Scientist: The target is a virulence factor domain-containing protein from the FCB group, possibly a single domain of it: MIGMAEQTTYQVLYWREIPAQIRVYANSRPKSYQLPERFQLKIDRIAMEEGLANTDAYLEQWRWTDKATREGEPEKVAQQLIEELSSD

The starting design is a 72-residue minibinder: SVKKNIKIMKKYVKEAKKLGSISPAKLHFMLEVVKDEPDVLKDKELRKEALKVLKKMPGKLGKMFVEEVEKN

In silico complex, binder last:
Amino acid sequence: MIGMAEQTTYQVLYWREIPAQIRVYANSRPKSYQLPERFQLKIDRIAMEEGLANTDAYLEQWRWTDKATREGEPEKVAQQLIEELSSD
Amino acid sequence: SVKKNIKIMKKYVKEAKKLGSISPAKLHFMLEVVKDEPDVLKDKELRKEALKVLKKMPGKLGKMFVEEVEKN
């Protein structure tokens, strides 16, 4: 274990402003965590209402955030992020 | 994480088989998981069923998913 505090690199996957997935890096390897299913359902509902399914316009709105860091072990950081993003 | 993601993906593949369609957001999740953690494909039942079900689905996202799975 190195230093005073472990730092975890992470990214959040959004569709428009709706978060759907978290990626944290453990030993330089990405680990994926799903947000609660209601976020996927919200994305699907909007995409359906706007006729976006199977379009490039739908696919183009998925984006990973820039890499950021947060103090803590990877699994704990992922849990914190899920809690923060899940509480409006 | 790998174990939990295998369970989630199996659930989504089973739903897709039953309904004859798959939620785009769920499919995108599965694609990103395979990219990040290809070890989920060591579960051969998941690999087999996902390919069987998703090869029949129209659309660019399904094609991307199948290509990513077959690459591993």

Where do they meet?

Colleague: The binder's second helix lies across target strands bearing Leu13, Gln21, Arg23, Ser32, Gln34, Trp62 and Trp64, and reaches the helical residues Gln40, Ile43, Asp44 and Tyr58. Its first and fifth helices flank the site. All structures and binding effects here are computed, not measured.

Scientist: Does His28Arg+Glu37Val make a better or worse binder?

Colleague: A far worse one, by prediction. Binder His28 rests against target Leu13 and Trp62, while binder Glu37, in a loop, touches target Lys31 and hydrogen-bonds to the Ser32 backbone. The variant has no reliable placement, and neither change can be blamed alone.

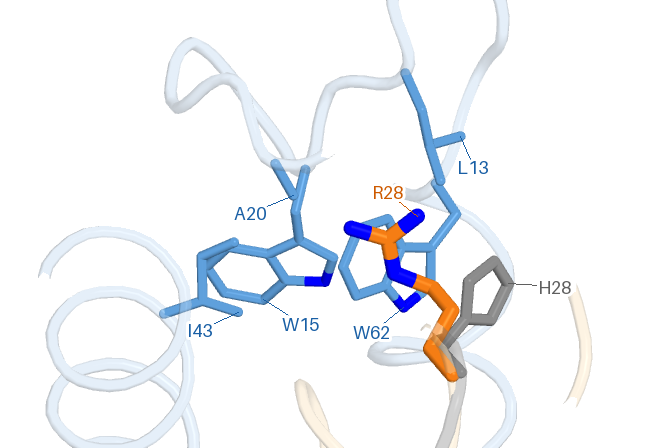
His28Arg overlaid on the earlier pose near target Leu13 and Trp62, with the old side chain gray, the new orange and target residues blue. Here and below, any dashes link polar atoms that lie close in one sampled model; the text goes by what most predictions agree on, which may be fewer bonds.

Scientist: Rank Glu37Asn against the working design, still our starting sequence.

Colleague: The working design is predicted to bind far more strongly. Asparagine loses target Lys31 and Ser32 and only grazes Arg29, while binder His28 leaves Leu13. Glutamate's reach or charge probably anchors this loop.

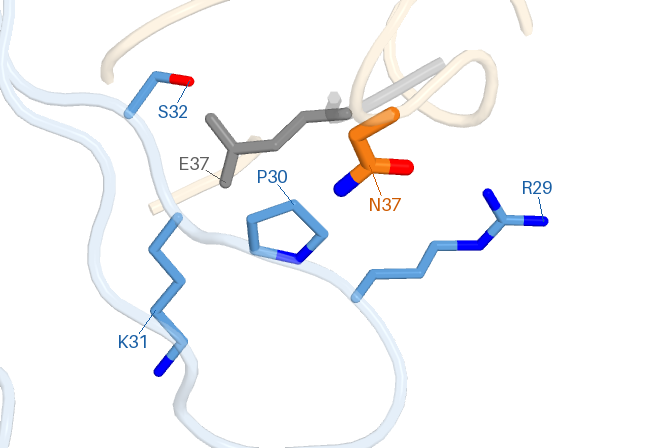
Glu37Asn beside target Arg29, Lys31 and Ser32.

Scientist: Keep or cut Tyr12Trp+Ala25Ser?

Colleague: Keep both; predicted binding improves. In the first helix, Trp12 trades tyrosine's hydrogen bonds with target Gln34 and Gln40 for packing. In the second, Ser25 retains alanine's fit against target Gln40, Ile43 and Trp62, adding hydrogen bonds to Asp44 and the Gln40 backbone. Binder Lys11 loses its salt bridge to target Glu37. Either change could supply the gain.

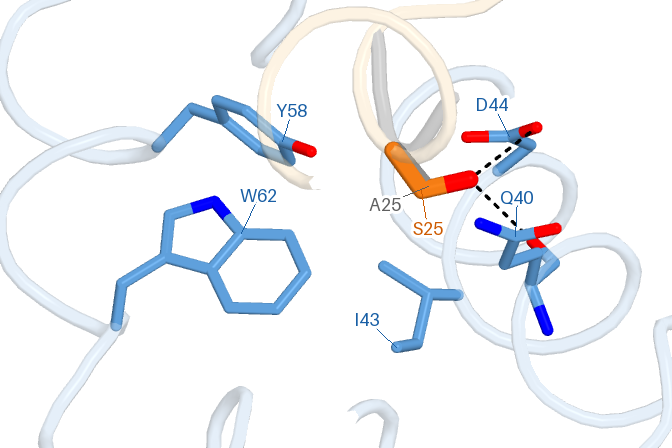
Ala25Ser among target Gln40, Ile43, Asp44, Tyr58 and Trp62.

Scientist: What is the expected outcome of Glu37Tyr on this new working design?

Colleague: Binding is expected to diminish. Tyrosine leans against target Arg29 and hydrogen-bonds to it, but gives up Lys31 and the Ser32 backbone, apparently the more valuable partners.

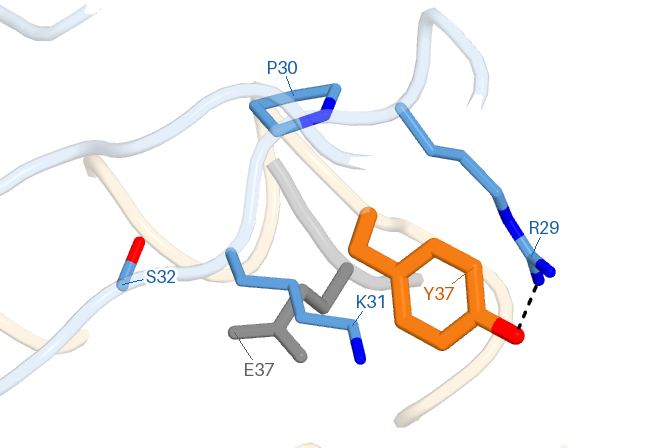
Glu37Tyr near target Arg29, Lys31 and Ser32.

Scientist: Is Glu67Lys predicted to strengthen or weaken binding?

Colleague: Neither, so Glu67 stays. This position in the binder's fifth helix makes no lasting target contact with either charge.

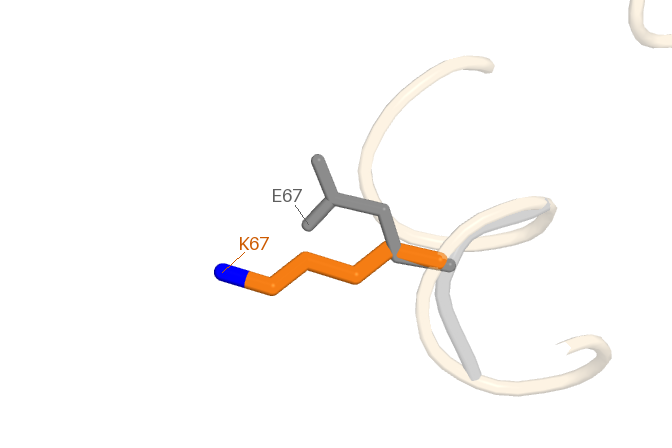
Glu67Lys, with no target residue close enough to draw.

Scientist: Does Ser25Gly improve on the working design?

Colleague: No, predicted binding declines sharply, and the complex has no dependable arrangement. Glycine removes the side chain nestled against target Ile43 and Trp62, along with the hydroxyl that can bond to Asp44. Its flexibility may also loosen the helix.

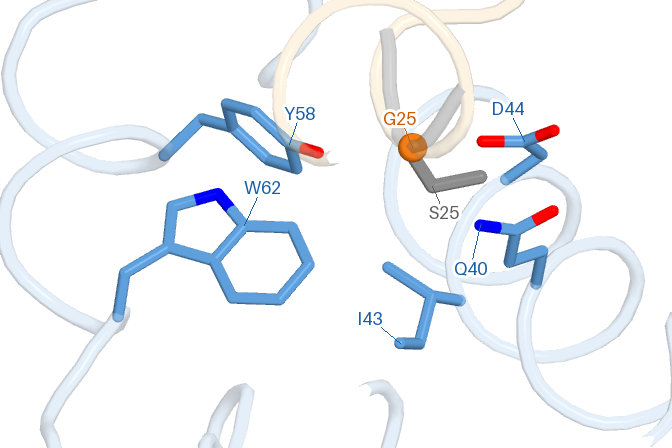
Ser25Gly near target Ile43, Asp44 and Trp62.

Scientist: And Ser25Tyr, better or worse?

Colleague: Far worse in the prediction. Tyrosine reaches target Ala20 but loses serine's side-chain bond to Asp44. Elsewhere, binder Trp12, Lys26 and His28 lose their links to target Gln40, Glu37 and Leu13, respectively. I infer that the ring is too bulky and displaces its neighbors.

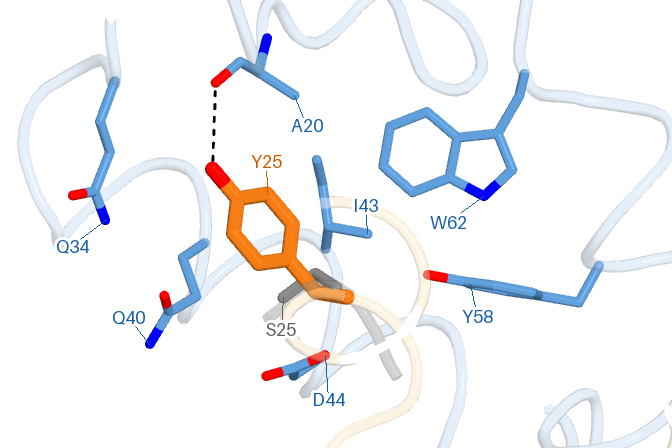
Ser25Tyr among target Ala20, Gln40, Ile43, Asp44 and Trp62.

Scientist: How does Lys26Arg rank against the working design?

Colleague: They look equivalent in the model, so Lys26 stays. Arginine preserves the salt bridge from the second helix to target Glu37, though not lysine's packing there. Either positive side chain seems adequate.

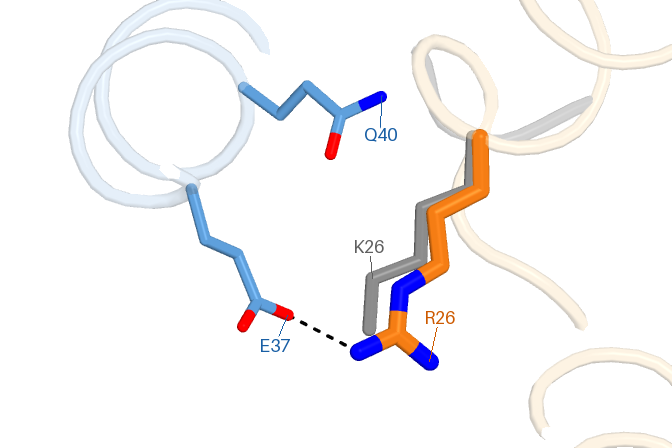
Lys26Arg beside target Glu37 and Gln40.

Scientist: Give me a call on Glu32Lys.

Colleague: Cut; predicted binding worsens greatly. Binder Glu32 forms a salt bridge with target Arg23, and both touches and hydrogen-bonds to Trp64. With lysine, no trustworthy pose emerges, plausibly because a positive charge now faces the arginine.

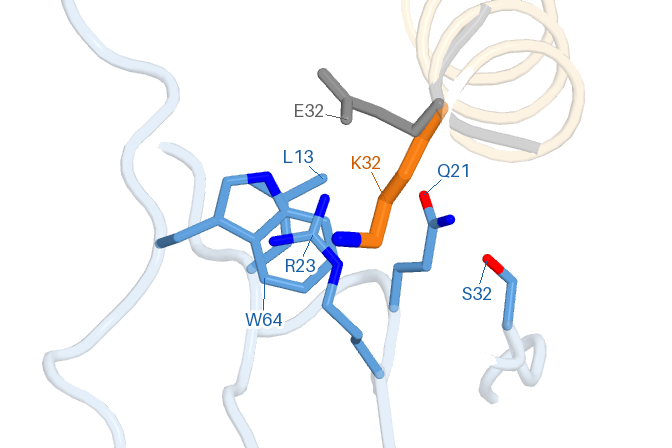
Glu32Lys overlaid on the earlier pose near target Arg23 and Trp64.

Scientist: What should we expect from Ile8Arg+Glu37Ala?

Colleague: Binding is predicted to be much weaker. In the binder's first helix, Arg8 packs and hydrogen-bonds with target Gln34, which isoleucine only brushes. But Ala37 abandons target Lys31 and Ser32, and binder His28 loses Leu13. The earlier rounds make Ala37 the suspect, though Arg8 is untested alone.

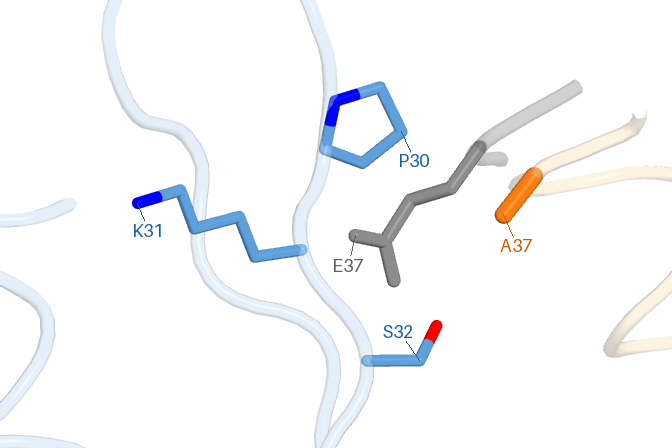
Glu37Ala beside target Pro30, Lys31 and Ser32.

Scientist: Would Asp36Ile+Leu61Phe strengthen or weaken binding?

Colleague: It is predicted to weaken it greatly. Binder Ile36 touches target Arg23 and Pro30 but lacks aspartate's salt bridge to Arg23 and hydrogen bond to Ser32. In the fifth helix, Phe61 adds target Tyr58 to its Leu59 contact, and Met64 also reaches Leu59, while binder Ser25 loses Ile43. The lost polar bonds may outweigh the new packing, but the changes aren't separated.

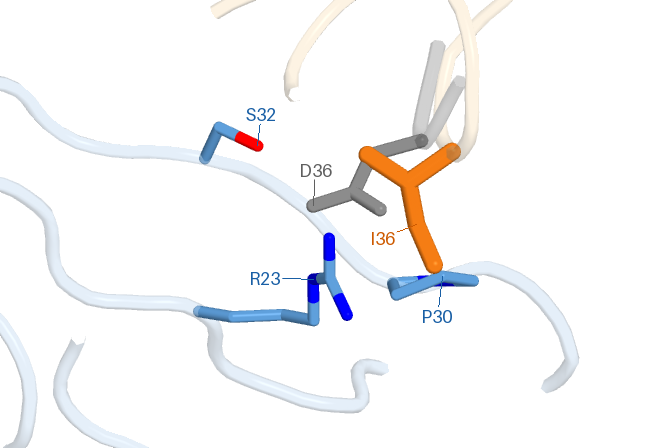
Asp36Ile beside target Arg23, Pro30 and Ser32.

Scientist: Is binding improved with His28Met?

Colleague: Yes, by prediction, and Met28 joins the working design. It keeps histidine's contact with target Trp62 but not Leu13. A flexible, nonpolar side chain may suit the tryptophan's face better, though the contacts alone don't explain the gain.

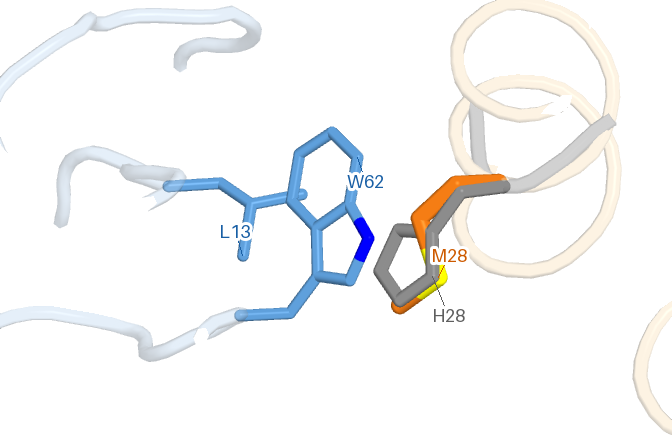
His28Met near target Leu13 and Trp62.

Scientist: Does Ser1Leu+Phe29Tyr give a better or worse binder?

Colleague: Neither; it is predicted to stay comparable, so we take neither change. Binder Leu1 settles against target Lys31 and Tyr33, where serine merely skims Ser32 and Tyr33. Binder Tyr29 retains phenylalanine's packing with target Gln21 and Gln34, adding Tyr33 and a hydrogen bond to the Gln34 backbone. Binder Glu37 also gains a bond to Ser32. Extra contacts needn't bring a net benefit.

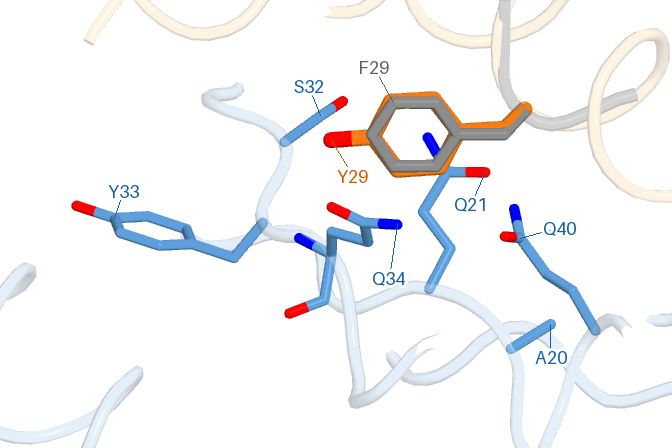
Phe29Tyr among target Gln21, Tyr33 and Gln34.

Scientist: Which is predicted to bind more strongly, Pro24Asp or the working design?

Colleague: The prediction puts them level, so Pro24 remains. At the start of the second helix, aspartate keeps the contact with target Tyr58 and hydrogen-bonds to the Asn54 backbone, but binder Ser25 loses Ile43. Those effects may cancel.

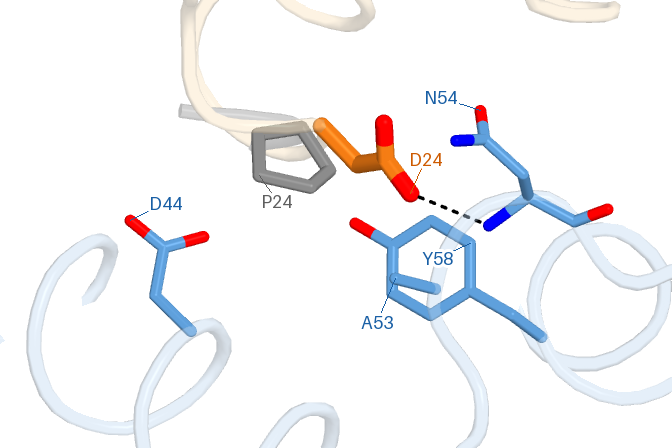
Pro24Asp near target Asn54 and Tyr58.

Scientist: Keep or cut Leu54Gly?

Colleague: Keep; modelled binding improves. Neither residue, in the binder's fourth helix, holds a steady target contact, but binder Pro58 now meets target Asn54. Glycine may let the following loop shift, an indirect and uncertain explanation.

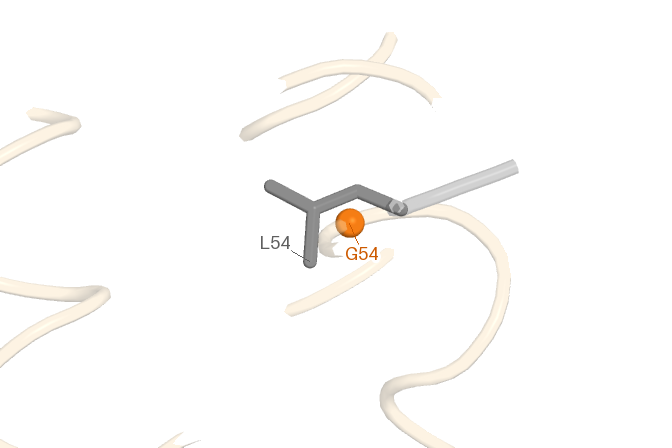
Leu54Gly, with no target residue within drawing range.

Scientist: What is the likely outcome of Glu37Asn+Lys60Phe?

Colleague: Predicted binding is far weaker, with no credible pose. In the working design, binder Glu37 holds target Lys31 and Ser32, and Lys60 lies against target Leu59. Glu37Asn is already costly alone, so this says little about Phe60.

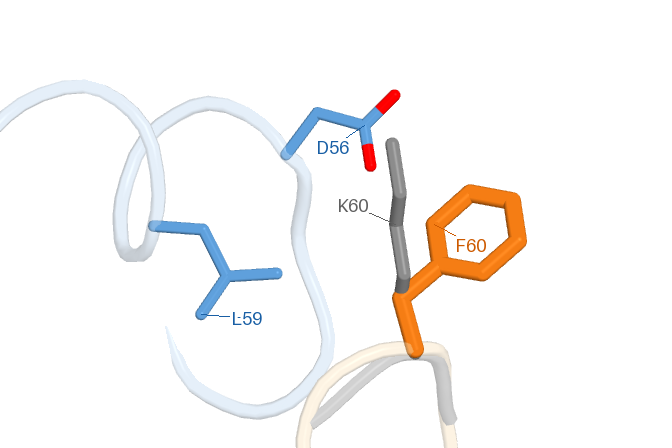
Lys60Phe overlaid on the earlier pose near target Asp56 and Leu59.

Scientist: Which design comes out best overall?

Colleague: The one carrying Tyr12Trp+Ala25Ser+His28Met+Leu54Gly. It has a confidently modelled interface and is predicted to bind far better than the start: SVKKNIKIMKKWVKEAKKLGSISPSKLMFMLEVVKDEPDVLKDKELRKEALKVGKKMPGKLGKMFVEEVEKN

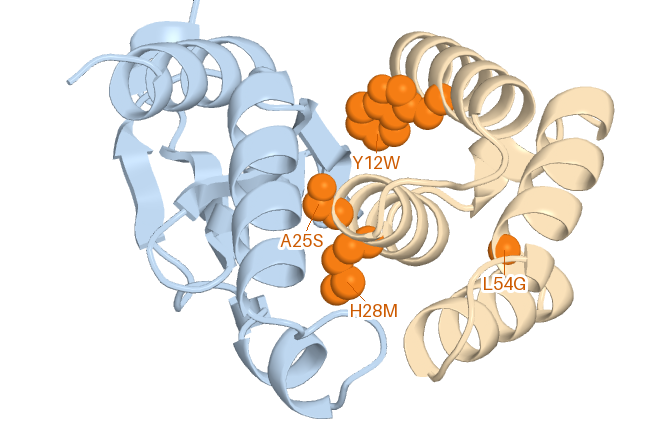
The final complex, with the target pale blue, the binder pale orange and changed side chains as orange spheres.

Scientist: So what does this target want from a binder?

Colleague: The predictions favor an interface centered on the second helix. Position 25 suits a small side chain, such as serine, fitting against target Ile43 and Trp62 and bonding to Asp44. Methionine is preferred to histidine at 28, beside Trp62. An aromatic ring at 29 covers target Gln21 and Gln34, and either lysine or arginine at 26 pairs with target Glu37.

Acidic residues at binder positions 32 and 36 engage target Arg23, though the evidence for 36 comes from a paired change. Binder Glu37, reaching target Lys31 and the Ser32 backbone, is favored over every replacement tried. On the flanks, binder Trp12, favored together with Ser25, covers target Gln34 and Gln40, while Lys60 and Leu61 meet target Leu59. Glycine at 54 seems to help indirectly.

The predictions argue against glycine or a bulky ring at 25, a positive charge at 32, and trading the loop's glutamate or the Arg23 salt bridges for extra contacts elsewhere.